A tryptophan sits at the center of this binding site, just ahead of a pair of cysteines, offering a broad ring for a partner to lean against. It belongs to the target, a TlpA family protein disulfide reductase from Pseudomonadota.

The target sequence: MTGVGQAVGPLSLTDLDGKPQALPSGRRVLVNLWASWCGPCRDEMPLLDAFARAQGGTGVVVVGIAEDDAAPIRDFLRTSPISYPTLLDDANGHSATRLGNPLGILPFSVLLDADGKLLRSRLGAFPDQQSLQRWVASGN

The starting design, a helical minibinder of 78 residues: DINEDEEIEFNEETKKELLDIALEQSKEFLKRRGQLGRSKRKKIQMQASFLFYLATKIPYGKRLTKKEISEKFDAYVN

Co-folded model of the target and the binder:
């Protein structure tokens, strides 16, 4: 499990087709752990999408990590598309554990700096856009 | 069921108990995650996440029946 100020290290993530993927580097990253069965996760996704679209080429990169099988995630995203990428954690949740969510409670968000160091984490959904923006700003 | 109308008050003690149960279920998940099938892993995560939702989002002092809690769970996972 990664502490604040520590680099997260290598993760075991894939895209929805099972192809290995890494989190981006060089910009701050907001990582959102979610699942299609998770109501509060689904409810906050429009906030995350709007935030991601507002960031432009130099802002924070938003990445979703699904704690679910690829099929239900594809089904959800087909009818509720978002602008930021969604990756899959492995079946045992090893990337969630390294990101500081060993308990597996969703939703869970992490802010990483440009070097992949953990800045802060949040258990539970963001209630509104202002709360999300303040949370990201506090993790300078 | 015959106890559908039973009420639960979401006071500080009840919310603390819900958080404790959610954390305990999550610890059991961690101990067994490599031994669980995907369906059982998902089921444990759903239950723990819902208990956390109840503890943190239902206002202090609110009273819900068991029926209302079951309905909230159905909405949570659908």
């Amino acid at each position: 499990m990664t502490g604040v100020g520590q680099a997260v290290g290598p993760l075991s993530l894939t895209d929805l087709d099972g192809k290995p993927q890494a989190l981006p580097s060089g910009r701050r990253v907001l990582v959102n752990l979610w699942a299609s069965w998770c109501g509060p996760c689904r409810d906050e996704m429009p906030l995350l999408d709007a935030f991601a679209r507002a960031q432009g080429g130099t802002g924070v990169v938003v990445v979703g990590i699904a704690e679910d099988d690829a099929a239900p995630i594809r089904d959800f995203l087909r009818t509720s598309p978002i602008s930021y990428p969604t990756l899959l954690d492995d079946a045992n949740g090893h990337s969630a554990t390294r990101l500081g969510n060993p308990l597996g409670i969703l939703p869970f968000s992490v802010l990483l700096d440009a070097d992949g160091k953990l800045l802060r984490s949040r258990l539970g959904a963001f209630p509104d856009q202002q709360s999300l923006q303040r949370w990201v700003a506090s993790g300078n | 069921d015959i106890n559908e109308d039973e009420e639960i008050e979401f006071n500080e003690e009840t919310k603390k108990e819900l958080l404790d149960i959610a954390l305990e279920q999550s610890k059991e998940f961690l101990k067994r995650r490599g031994q669980l099938g995907r369906s059982k892993r998902k089921k444990i995560q759903m239950q723990a996440s819902f208990l956390f939702y109840l503890a943190t989002k239902i206002p202090y002092g609110k009273r819900l029946t068991k029926k209302e809690i079951s309905e909230k769970f159905d909405a949570y996972v659908n």

The structures and binding effects described here may be plausible, but all are computed and none has been measured.

The tryptophan is the target's W37, and the binder's second helix lies across it with K42, Q45, M46 and S49. That helix also reaches the target's acidic D69, its P40, and a largely hydrophobic patch made of the loop from P102 to L106 and the strand residue L123. The first helix meets the same loop, while the third brings Y76 against the target's W37, C38 and P40. A script picks the substitutions, and each candidate is compared with the working design, the best one so far.

The first candidate combines M46Y, A48P and F52L, and predicted affinity falls sharply. No reliable pose emerges. Proline in the middle of the second helix removes a backbone hydrogen bond and is a likely culprit, but the other substitutions also disturb the packing of M46 on the target's W37 and of F52 on its I105 and L123.

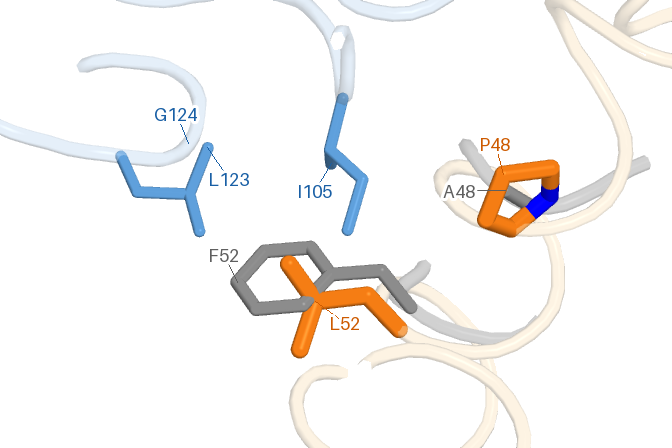
F52L and A48P, overlaid on the working design's pose near the target's I105, L123 and G124, with old side chains gray, new ones orange and target residues blue. Only one of the repeated predictions is pictured each time, with dashes for its possible hydrogen bonds; a bond that most other predictions lack is treated as absent in the text.

L30I, R38D and V77M together give a predicted loss. The model cannot place this binder with confidence. R38 forms a salt bridge with the target's D69, so an aspartate there would plausibly turn attraction into repulsion. Isoleucine may also fit less well than L30 against the target's P102.

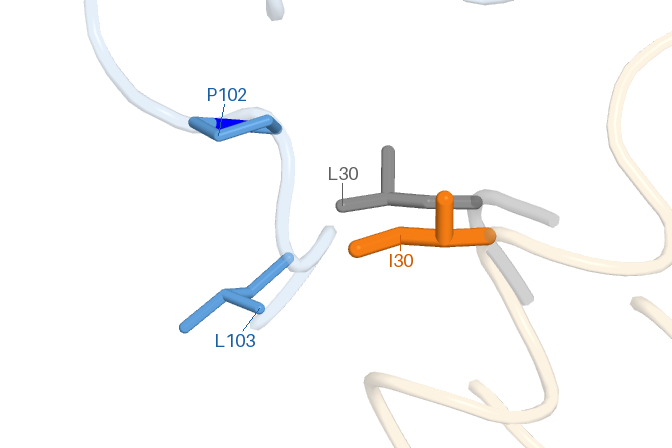
L30I beside the target's P102 and L103.

With L23V, Q45S and N78Y, predicted affinity holds level. Serine keeps the hydrogen bond Q45 makes to the target's G104 backbone and still touches W37, but stops packing on G104. V23 has no consistent contact, while Y78 packs against the target's R42 and hydrogen-bonds to it. Small gains and losses may be cancelling.

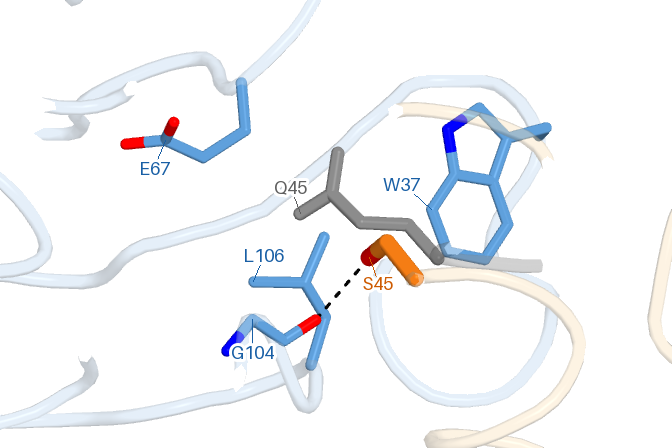
Q45S among the target's W37, E67, G104 and L106.

Next come L23F, S49D and A75V, and the modelled interface deteriorates badly. There is no trustworthy pose to inspect. L23 and A75 only graze the target, whereas S49 is tucked against its W37 and hydrogen-bonds to the backbone of L106. A charged aspartate would probably be costly in such a sheltered spot.

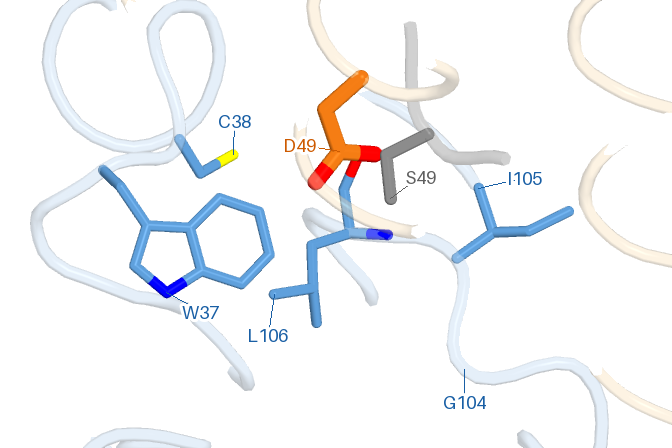
S49D with the target's W37, C38 and G104 to L106.

A candidate carrying S26D, R41S and S49W is predicted to bind much worse. It too lacks a dependable pose. All the replaced residues hydrogen-bond to target backbone: S26 to L103, R41 to A91 and S49 to L106. Tryptophan looks far too large for the serine's niche, though the blame cannot be divided.

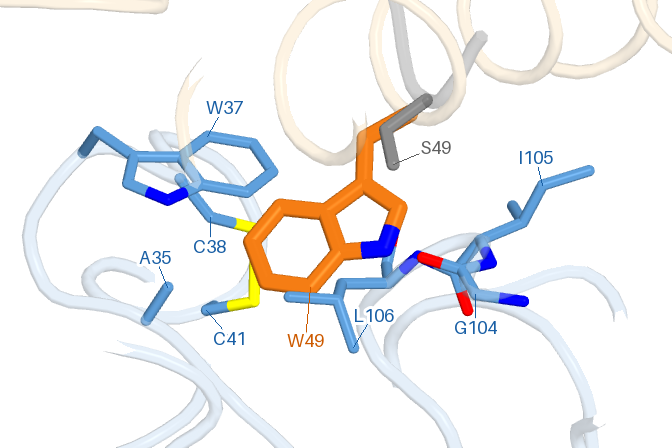
S49W, overlaid on the working design's pose, near the target's W37, C38, I105 and L106.

A75E alone makes no real difference to the prediction. A glutamate might be expected to pair with the target's R42, but it only brushes that residue, as the alanine does. The binder's Y76 backbone picks up a hydrogen bond to R42 without evident benefit.

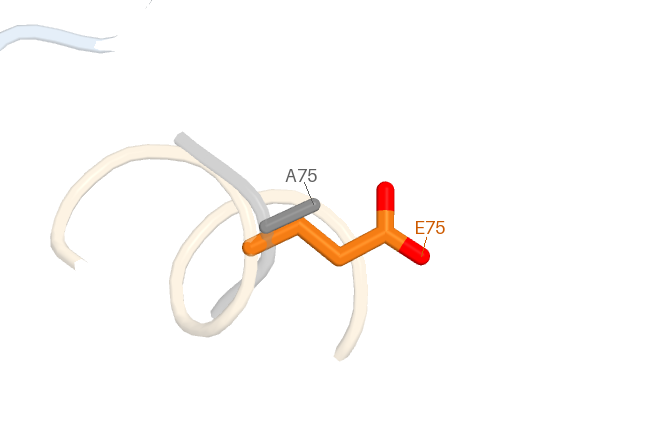
A75E, with no target residue near enough to be drawn.

The combination of R38Q, K42I and Y53F scores below the working design in the prediction. Each new residue keeps its partner on the target: Q38 reaches D69, I42 packs on W37 and F53 on P40. However, the salt bridge becomes an ordinary hydrogen bond, and two positive charges disappear beside an acidic loop. Weaker electrostatic attraction is a reasonable explanation.

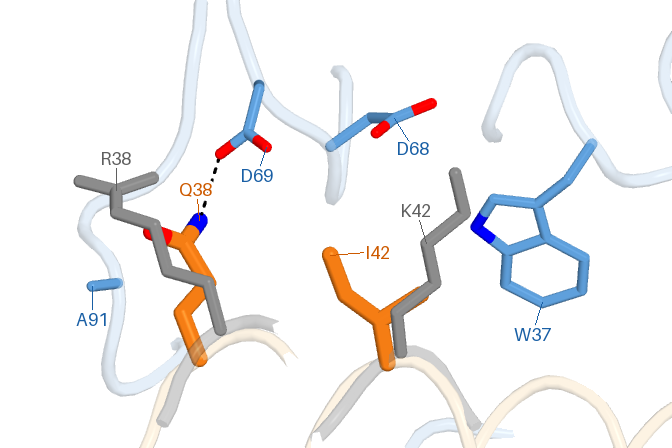
R38Q and K42I with the target's W37, D68, D69 and A91.

Y53I, on its own, brings a predicted loss. The binder no longer settles into a convincing pose. Y53 rests on the target's P40, and aromatic rings pack well against proline. A shorter, branched isoleucine probably cannot supply that flat surface, which phenylalanine does preserve.

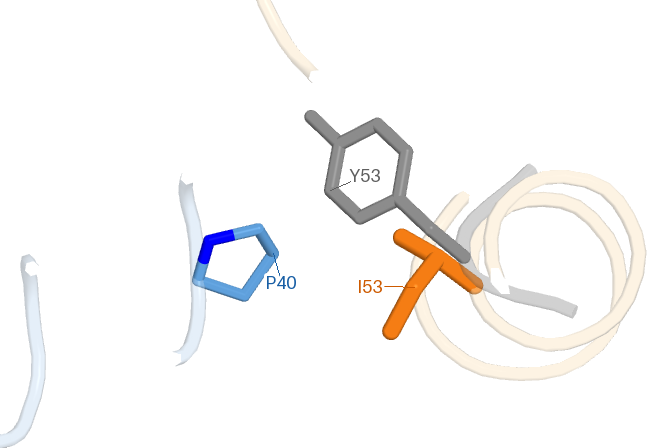
Y53I next to the target's P40.

K27Y leaves predicted affinity about where it was. Neither the lysine nor the tyrosine maintains contact with the target, so the added ring seems to have nothing to work on.

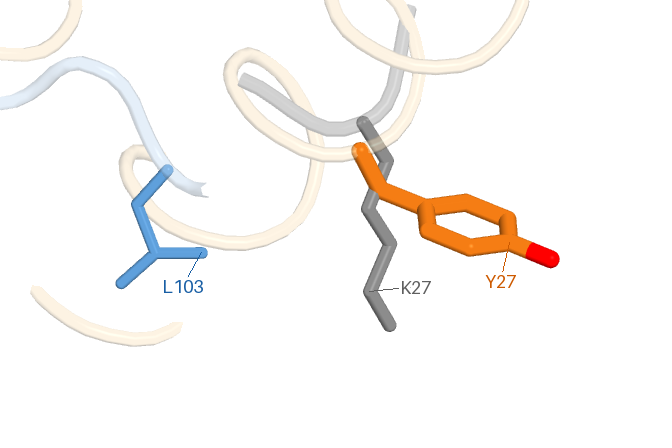
K27Y near the target's L103.

For L30M, K42Y and Y76V, the result is a large predicted loss. No pose is modelled with confidence. Y76 covers the target's W37, C38 and P40 while its backbone hydrogen-bonds to G39, and valine could hardly cover as much. The other substitutions alter residues that pack on the target's P102 and W37, so they may contribute.

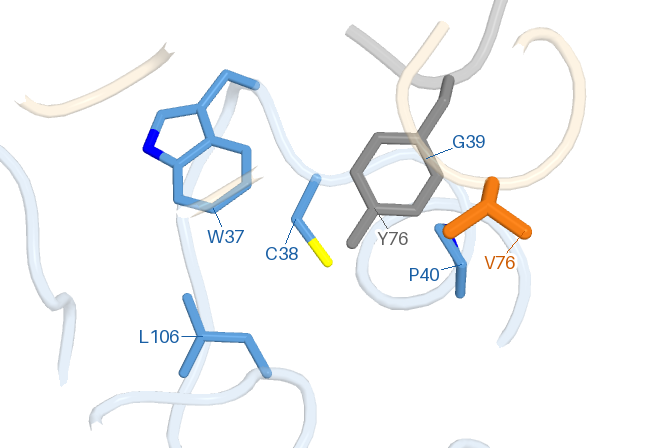
Y76V with the target's W37 to P40 and L106.

R41Y scores about even with the working design in the prediction. Tyrosine retains the hydrogen bond to the target's A91 backbone but gives up arginine's packing on that residue. This position apparently does not need a positive charge.

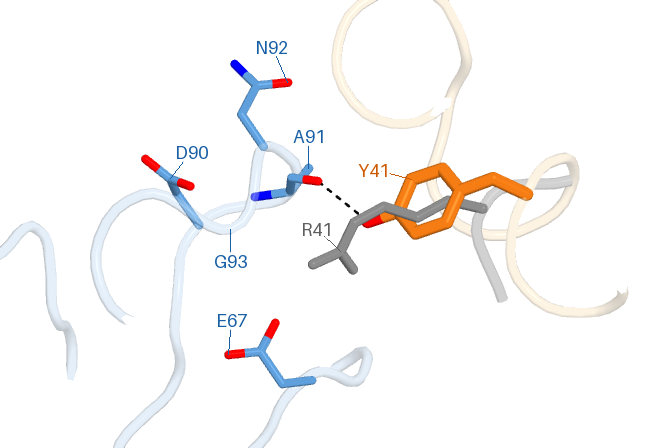
R41Y with the target's E67 and D90 to G93.

With L23F alone, predicted affinity rises, and this becomes the working design. Leucine only skims the target's L103, while the longer phenylalanine packs on I105, presumably covering more of the hydrophobic patch. The same substitution appeared with S49D and A75V, which suggests that the earlier loss came from one or both of those partners.

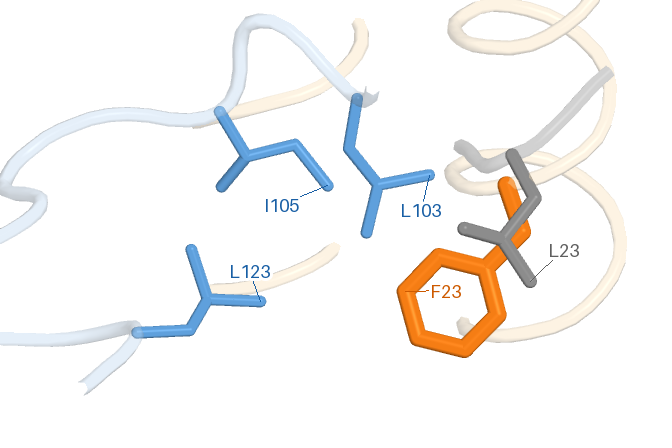
L23F with the target's L103, I105 and L123.

S26G, Q45K and F52Y are added together, and the modelled interface improves greatly. Y52 keeps the packing on the target's I105 and L123 and gains a hydrogen bond to the L123 backbone. K45 still lies against the target's W37 and G104, but its hydrogen bond moves from the backbone of G104 to that of E67, putting a positive charge by the acidic loop.

G26 gives up serine's hydrogen bond to the target's L103, yet the binder's F29 now packs on L103 and F23 extends to L123. Removing the side chain may let the first helix settle closer. No substitution can be credited individually, and all three are carried into the working design.

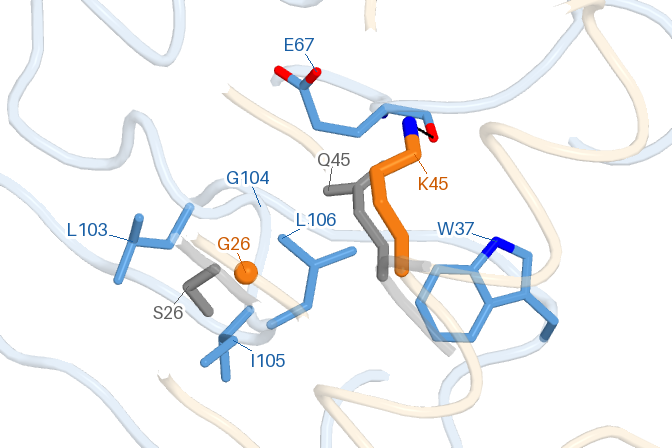
Q45K and S26G with the target's W37, E67 and L103 to L106.

F23I, K45F and A48V send predicted affinity steeply down. The pose becomes uncertain, leaving only the old contacts as a guide. Isoleucine shortens the reach of F23 toward the target's I105 and L123, and phenylalanine cannot make the K45 hydrogen bond to E67. A48 now sits against the target's I105, where valine may be too bulky.

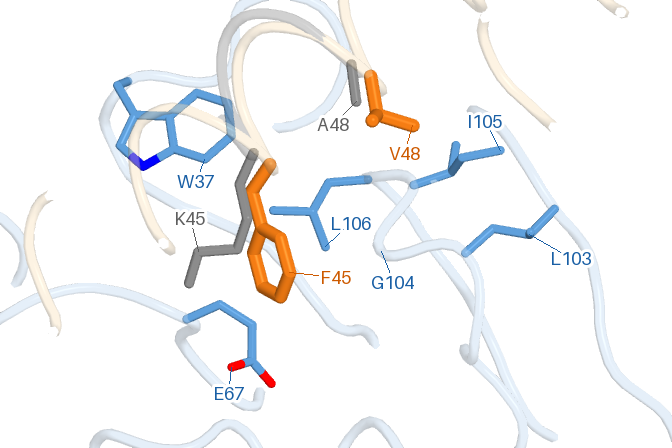
K45F and A48V with the target's W37, E67 and L103 to L106.

The candidate with R33K, R38K and K45N scores far below the working design in the prediction. K38 keeps the salt bridge to the target's D69, and K33 even finds one with E67, but the hydrogen bonds R33 makes to N92 and T97 are gone. N45 touches only W37, while the binder's F29 and A48 lose their packing on the hydrophobic loop. An extra salt bridge does not appear to compensate for the looser fit.

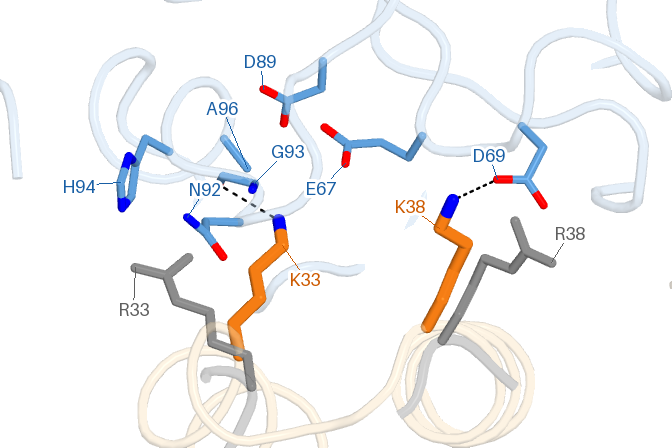
R33K and R38K with the target's E67, D69 and N92 to H94.

A22L, K27E and N78Q are predicted to bind much worse. L22 gains packing on the target's I105, but the binder's F23 loses both I105 and L123, and F29 leaves L103. Since positions 27 and 78 have little contact before or after, one plausible reading is that the leucine crowds out its more useful neighbor.

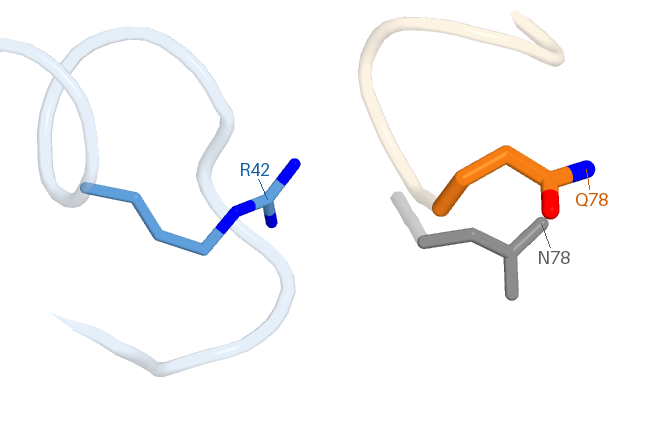
N78Q beside the target's R42.

A large predicted loss follows L30P, R33K and K42H. P30 still touches the target's P102 but loses L103, and proline probably distorts the first helix. K33 holds no lasting contact where arginine spanned the target's N92 and T97. H42 merely packs on the target's D68, whereas lysine in the working design forms a salt bridge there and lies against W37.

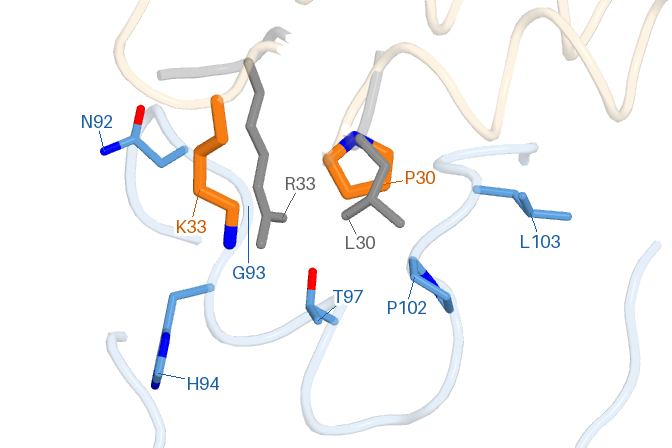
R33K and L30P with the target's N92 to H94, T97, P102 and L103.

R41V has little effect on predicted affinity. Valine loses both the hydrogen bond and the packing at the target's A91, while the binder's R33 and G34 find new hydrogen bonds to G93 and N92. Together with R41Y, this suggests that R41 is dispensable, despite how well connected it looks.

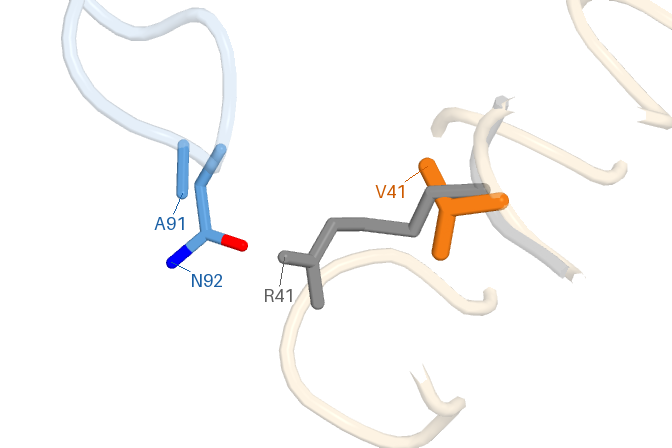
R41V near the target's A91 and N92.

With F23I, F29R and R33H, the modelled interface deteriorates. R29 trades packing on the target's L103 for hydrogen bonds to the backbone of P102 and L103. Meanwhile I23 falls short of the target's I105 and L123, and H33 loses hold of N92 and T97. The new polar contacts seem insufficient to replace what is lost.

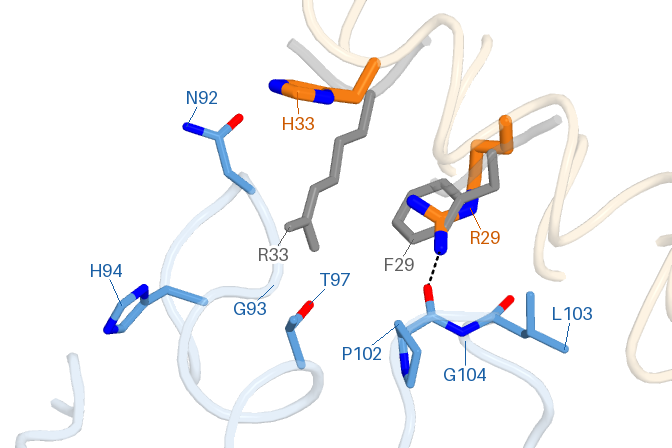
F29R and R33H with the target's N92 to H94, T97 and P102 to G104.

The best design overall carries L23F, S26G, Q45K and F52Y. It is predicted to bind far better than the start, with a confidently modelled interface.

Its sequence: DINEDEEIEFNEETKKELLDIAFEQGKEFLKRRGQLGRSKRKKIKMQASFLYYLATKIPYGKRLTKKEISEKFDAYVN

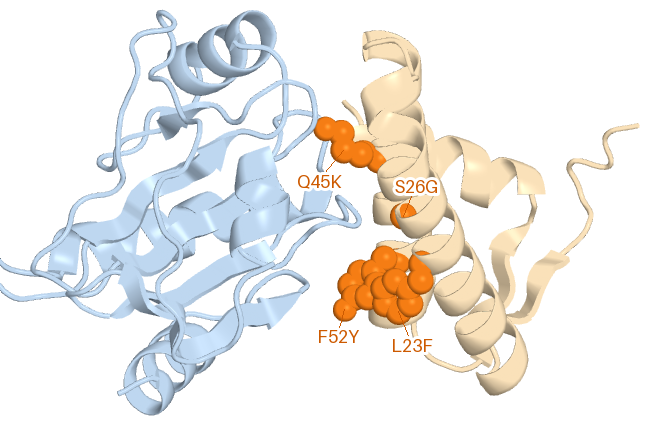
The final complex, with the target pale blue, the binder pale orange and the side chains that differ from the start as orange spheres.

The predictions favor aromatic rings on this target's hydrophobic surfaces. The clearest evidence, from single substitutions, is for phenylalanine at binder position 23 against the target's I105 and a ring at 53 against its P40. Y52 on the target's L123, F29 and L30 on its L103, and Y76 with M46 around W37 complete the packing. Where the fit is close, the favored design has small residues: G26, A48 and S49, the last bonding to the target's L106 backbone.

Toward the target's acidic E67, D68 and D69, the predictions favor long, positive side chains at binder positions 38, 42 and 45, with arginine at 33 to reach its N92 and T97. These preferences, like those for small residues, rest on grouped substitutions and are less certain. Positions 27, 41 and 75 tolerate the single changes tried. The patterns that accompany predicted losses, and so look best avoided, are proline within the helices, negative charge facing the acidic loop, bulk at 22, bulk or charge at 49, and branched aliphatic residues in place of the rings at 23, 53 and 76.